Substitutions in a minibinder against the Staphylococcus aureus organic hydroperoxide resistance protein-like protein

The starting design was a helical minibinder of 65 residues that had no reliable placement on its target, the organic hydroperoxide resistance protein-like protein of Staphylococcus aureus. All structures and outcomes described here were computed, and none was verified by measurement.

Target sequence: MAIHYETKATNVGGRKGHVYTDDRALDIDIVSPAQADGKATNPEQLFAAGYASCFNGAFDLILKQNKVRDAHPEVTLTVRLEDDSDSESPKLSVSIDATIKNVISQEEAEKYLQMAHEFCPYSKATQGNINVDLNVNVVD

Starting binder sequence: DDRERLLRLLAILYERGYFSDEDVRDNIALGLEDPIQMRMVVDILRYYKNNPEAAAERAAERAAQ

Computed backbone of the complex, before any changes:
Amino acid sequence: MAIHYETKATNVGGRKGHVYTDDRALDIDIVSPAQADGKATNPEQLFAAGYASCFNGAFDLILKQNKVRDAHPEVTLTVRLEDDSDSESPKLSVSIDATIKNVISQEEAEKYLQMAHEFCPYSKATQGNINVDLNVNVVD
Amino acid sequence: DDRERLLRLLAILYERGYFSDEDVRDNIALGLEDPIQMRMVVDILRYYKNNPEAAAERAAERAAQ
Repeated sequence: MAIHYETKATNVGGRKGHVYTDDRALDIDIVSPAQADGKATNPEQLFAAGYASCFNGAFDLILKQNKVRDAHPEVTLTVRLEDDSDSESPKLSVSIDATIKNVISQEEAEKYLQMAHEFCPYSKATQGNINVDLNVNVVD
Repeated sequence: DDRERLLRLLAILYERGYFSDEDVRDNIALGLEDPIQMRMVVDILRYYKNNPEAAAERAAERAAQ
């Protein structure tokens, strides 16, 4: 099996620290949300940003393959740390909320959103492990 | 290579009547936009090749538009 892309990120200091990629495309402090001043982030924001980008990439591709033009999809990831009934440590849960322009029906939008969930690499990584709620709204 | 796989899957779907000439051209263009996107296009086309009911449903929806 071939590797199609590989990247590395390094953290020093954990949740009060710093994270960077080898190319420094990400190069940012990690602080608690209570200490954030708009220049730092946390692991949950990074997970949300990565997942939203990956998911909307799949969603946008599927819309294009089905000739849905002018859809302008937007995907919002809500990531939560919550109690895990199976462990002492907390677990992530996710809600994925997409909007698209009113160029297809709600039923078609839901079909394509579910399909995006099937092909998105982040969704494949979380399958069978965390709860992921899906919702799409067709908007004017 | 990835382009060869893409073209083979499109030929199959075209010959089965599920993808039009426009579908073929569009999927080639989408695959060429980015190497990682090419991999996802191939994966989705394989899904349609292996799920003829989904491919037929897509084709019917496309024809109604």

Each design was made from the baseline, the best binder up to that point, and compared with it. All substitutions were in the binder.

The first design combined L30Y in helix 2 with V41H in helix 3, and predicted binding was slightly weaker. Both replaced aliphatic side chains with larger, more polar rings. Neither version settled convincingly on the target, so no contact could account for the difference.

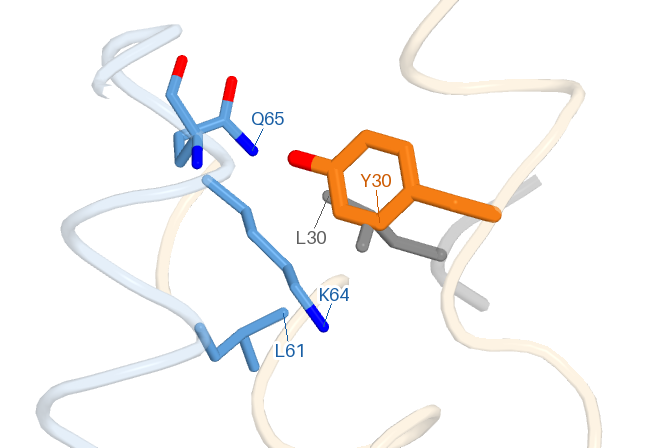
L30Y beside target Leu61, Lys64 and Gln65, with the old side chain in gray, the new one in orange and target residues in blue. Each close-up shows one of several predicted models, with close polar atoms joined by dashes; the description keeps to bonds found in a majority of the models.

Y48F with E61Q came out behind in the prediction. The pair removed a hydroxyl from helix 3 and a negative charge from helix 4. With the placement still uncertain, the cause was unclear.

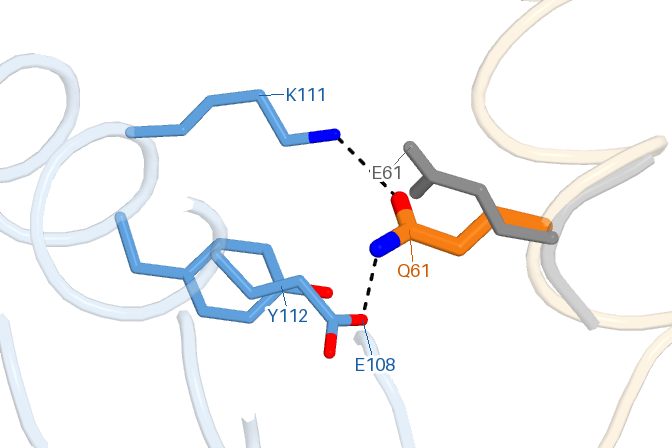
E61Q with target Glu108, Lys111 and Tyr112.

V41F and R62T together left predicted binding about the same. A larger hydrophobic side chain on helix 3 and a shorter, uncharged one on helix 4 did not give the binder a definite site.

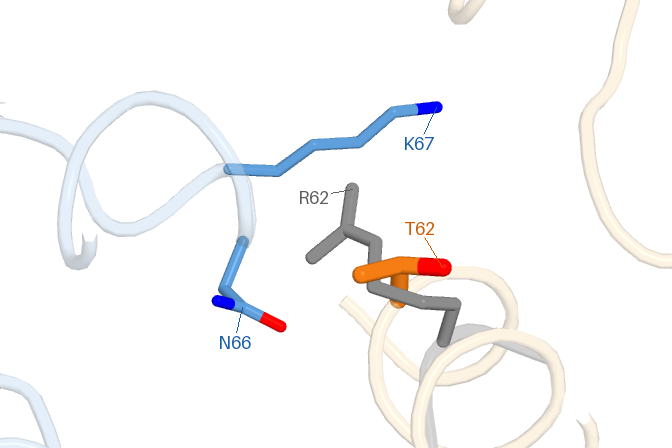
R62T near target Asn66 and Lys67.

With L30W and I44F, predicted binding was weaker. Aromatic rings need more room than the leucine and isoleucine they replaced in helices 2 and 3, but there was no trustworthy interface in which to look for crowding.

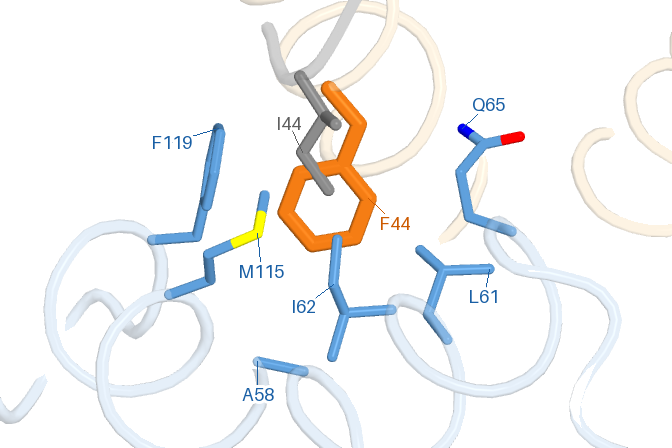
I44F among target Ala58, Leu61, Ile62, Gln65, Met115 and Phe119.

The design carrying Q37T and E61A came out roughly level in the prediction. It shortened a polar side chain in helix 3 and removed a carboxylate from helix 4, and its position on the target remained unresolved.

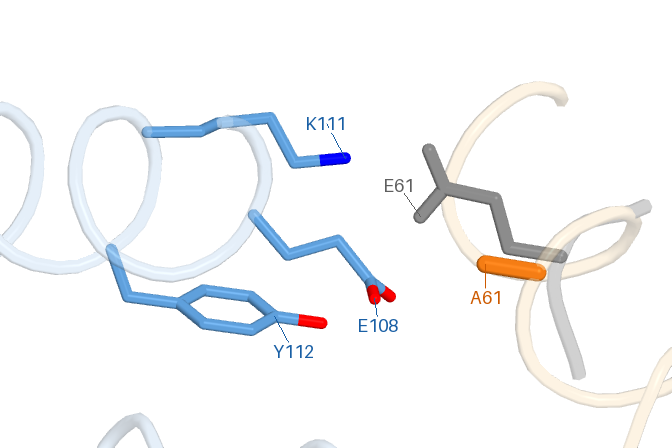
E61A alongside target Glu108, Lys111 and Tyr112.

L30F, R58N and R62Q gave weaker predicted binding. Helix 2 gained a ring and helix 4 traded arginines for neutral amides, again without dependable contacts to interpret. The starting design remained the baseline.

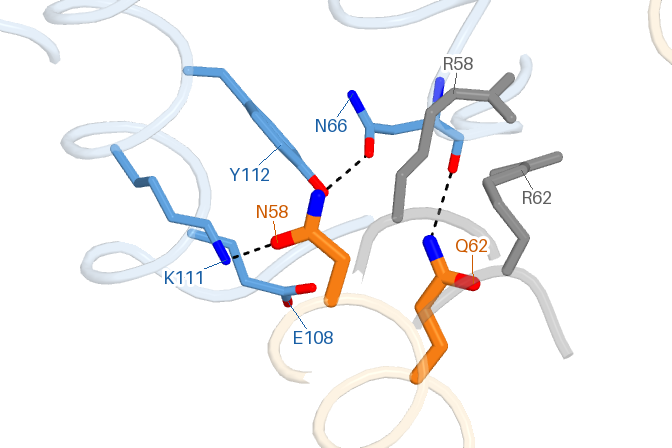
R62Q and R58N with target Asn66, Glu108, Lys111 and Tyr112, the old binder superimposed on the new placement.

D26L with R58S came out far ahead in the prediction, and the binder now had a defined site. Its Leu26, in helix 2, rested against target Gln65, while its Ser58, in helix 4, hydrogen bonded to target Asn66. Leucine may have covered the glutamine without the cost of burying a charge, and serine may have fitted where a long arginine could not. Neither substitution was tested alone, and both entered the baseline.

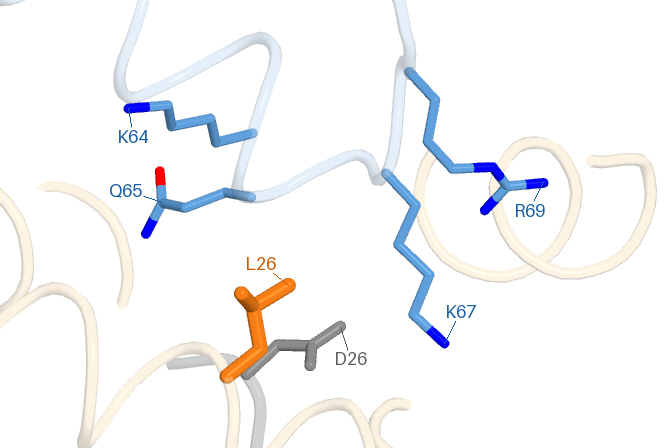
D26L beside target Lys64, Gln65, Lys67 and Arg69.

D2T, D23Y and V41E made predicted binding far weaker, and the defined placement was lost. In the baseline, binder Asp2 had hydrogen bonded to target His4, binder Asp23 had formed a salt bridge with target Lys67, and binder Val41 had lain against target Leu61. Removing the charge opposite the lysine and putting a carboxylate next to the leucine were both plausible causes, though the three effects could not be separated.

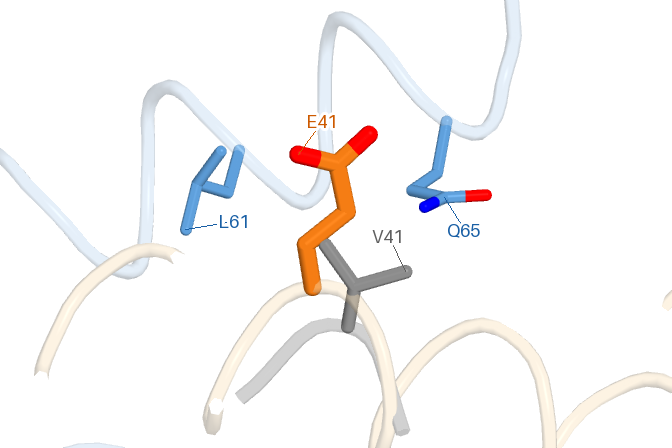
V41E with target Leu61 and Gln65.

For R5E with E61A, predicted binding was stronger, and both were carried forward. Binder position 5, in helix 1, had no persistent contact with the target before or after. Binder Glu61 had made a salt bridge to target Lys111 and a hydrogen bond to target Tyr112, but also sat near the negative charge of target Glu108. Alanine only grazed Glu108 and Tyr112, while binder Ile44 gained contact with target Met115. Relief of repulsion may have offset the lost bonds, but E61A had brought no gain when paired with Q37T, and R5E could have contributed indirectly.

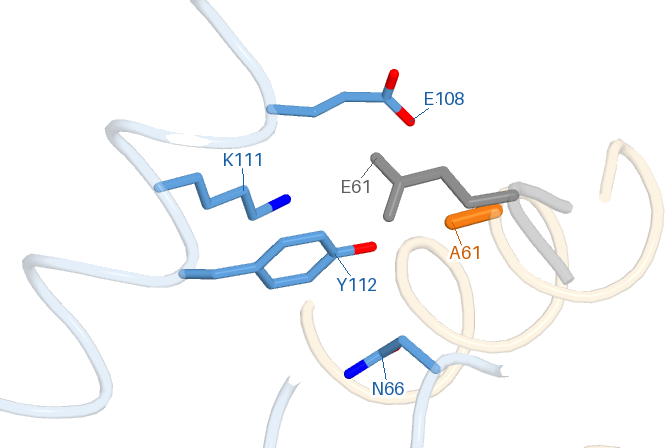
E61A near target Asn66, Glu108, Lys111 and Tyr112.

S20T and G31A made no appreciable difference to predicted binding. Binder position 20, in a loop, brushed target Lys67 as either serine or threonine, and position 31 in helix 2 made no lasting contact. Elsewhere, binder Glu57 lost its salt bridge to target Lys111 and binder Gln65 lost contact with target Lys67, at no evident net cost. The baseline was retained.

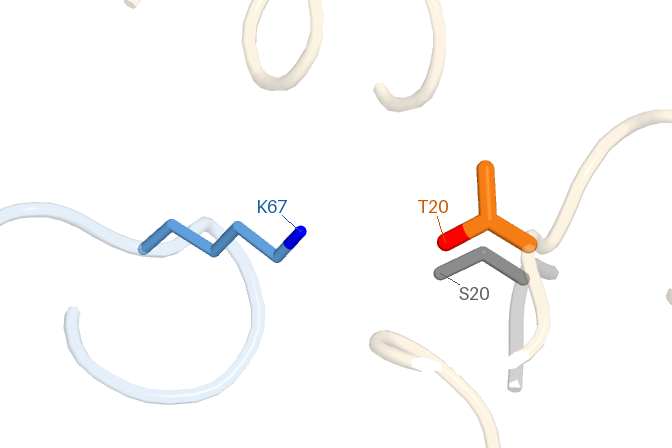
S20T beside target Lys67.

The combination of S20T, D21E and L32D was about even with the baseline in the prediction and was not kept. None of the new side chains engaged the target consistently, which may explain why even replacing leucine with aspartate was tolerated. The link from binder Glu57 to target Lys111 again disappeared, as did the contact between binder Arg62 and target Lys67.

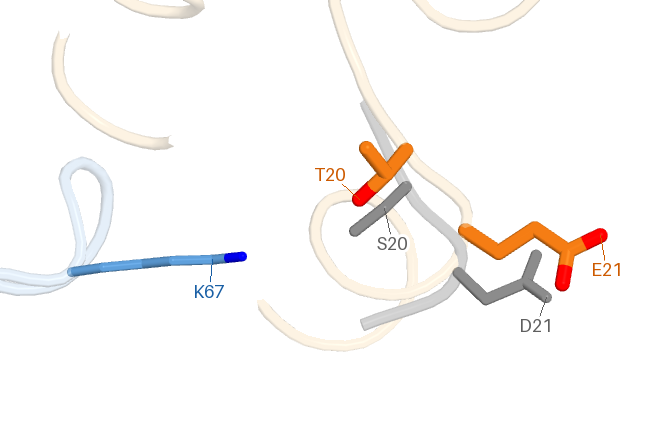
S20T and D21E with target Lys67.

After E15R and A61E, predicted binding was essentially unchanged, and the baseline stood. Binder position 15, in helix 1, held no stable contact with either charge. The restored Glu61 recovered its bonds to target Lys111 and Tyr112 along with its proximity to target Glu108, while binder Gln65 slipped off target Lys67. This suggested that attraction and repulsion roughly cancelled at binder position 61, and cautioned against crediting the earlier gain to alanine alone.

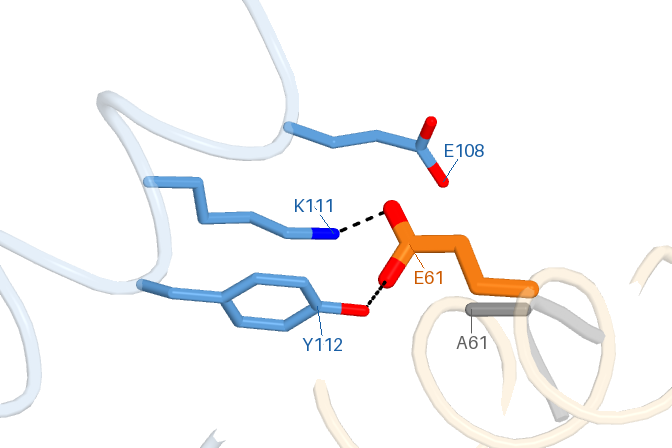
A61E among target Glu108, Lys111 and Tyr112.

I44V with Q65F fell behind in the prediction. Binder Ile44 had nestled against target Ile62, Gln65, Met115 and Phe119, whereas valine, one carbon smaller, reached only Gln65 and Phe119. At the binder's C terminus, Phe65 kept the contact with target Lys67 and added target Val68 and Ile104. Binder Tyr48 also gained a hydrogen bond to target Asn66. Poorer filling of the hydrophobic patch may have outweighed these additions, although I44V was not tested by itself.

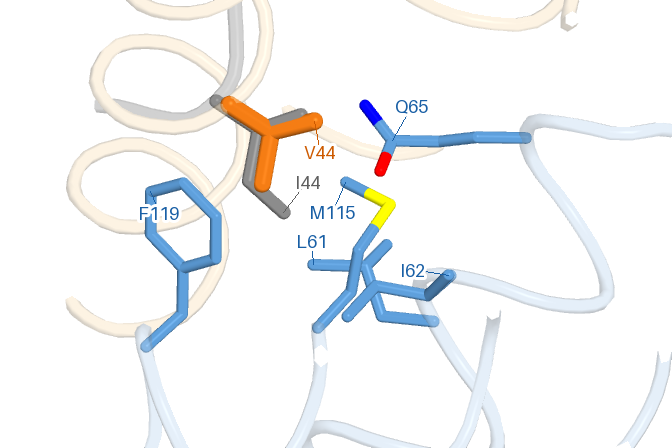
I44V with target Leu61, Ile62, Gln65, Met115 and Phe119.

S20T, G31A and N50D came out slightly ahead in the prediction and were kept. Binder Thr20 skimmed target Lys67 as serine had, and binder positions 31 and 50 had no sustained target contact before or after. Since S20T and G31A had been neutral on the same baseline, the small gain pointed to N50D in helix 3, at least in their company. The contacts did not explain it.

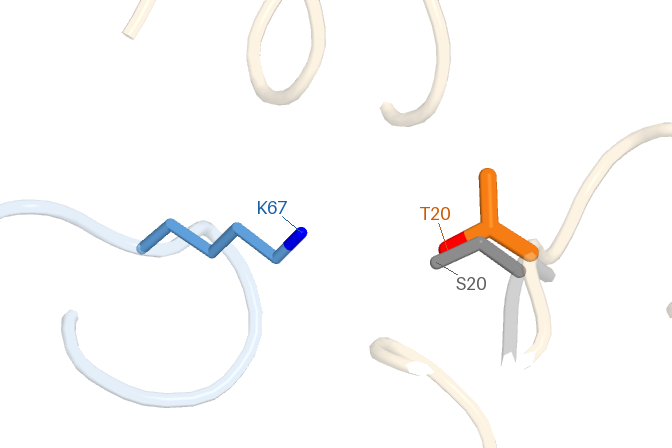
S20T next to target Lys67.

That design was the best overall, carrying R5E, S20T, D26L, G31A, N50D, R58S and E61A. Its predicted binding was far stronger than that of the start, though the modelled interface was only moderately certain.

Final binder sequence: DDREELLRLLAILYERGYFTDEDVRLNIALALEDPIQMRMVVDILRYYKDNPEAAAESAAARAAQ

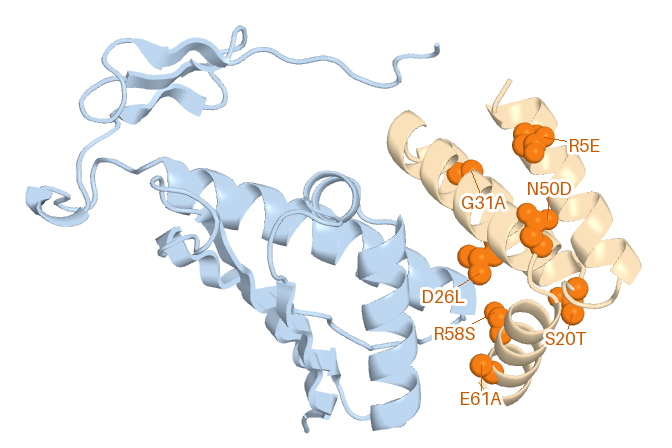
The whole final complex, with the target in pale blue, the binder in pale orange and side chains that differ from the start as orange spheres.

The predictions favored a binder whose helix 3 covered the target's hydrophobic patch around Leu61, Ile62, Met115 and Phe119, using binder Met40, Val41, Ile44, Tyr47 and Tyr48. On helix 2, they favored Leu26 and Leu30 against target Gln65, with acidic Glu22 and Asp23 facing target Lys67. On helix 4, a small polar Ser58 met target Asn66, while salt bridges to target Lys111 appeared dispensable. The changes they disfavored were all seen in combination with others: shrinking binder Ile44, putting a negative charge at binder position 41, removing the acids at binder positions 2 and 23, and, on weaker evidence from designs with no settled site, placing an aromatic ring at binder position 30.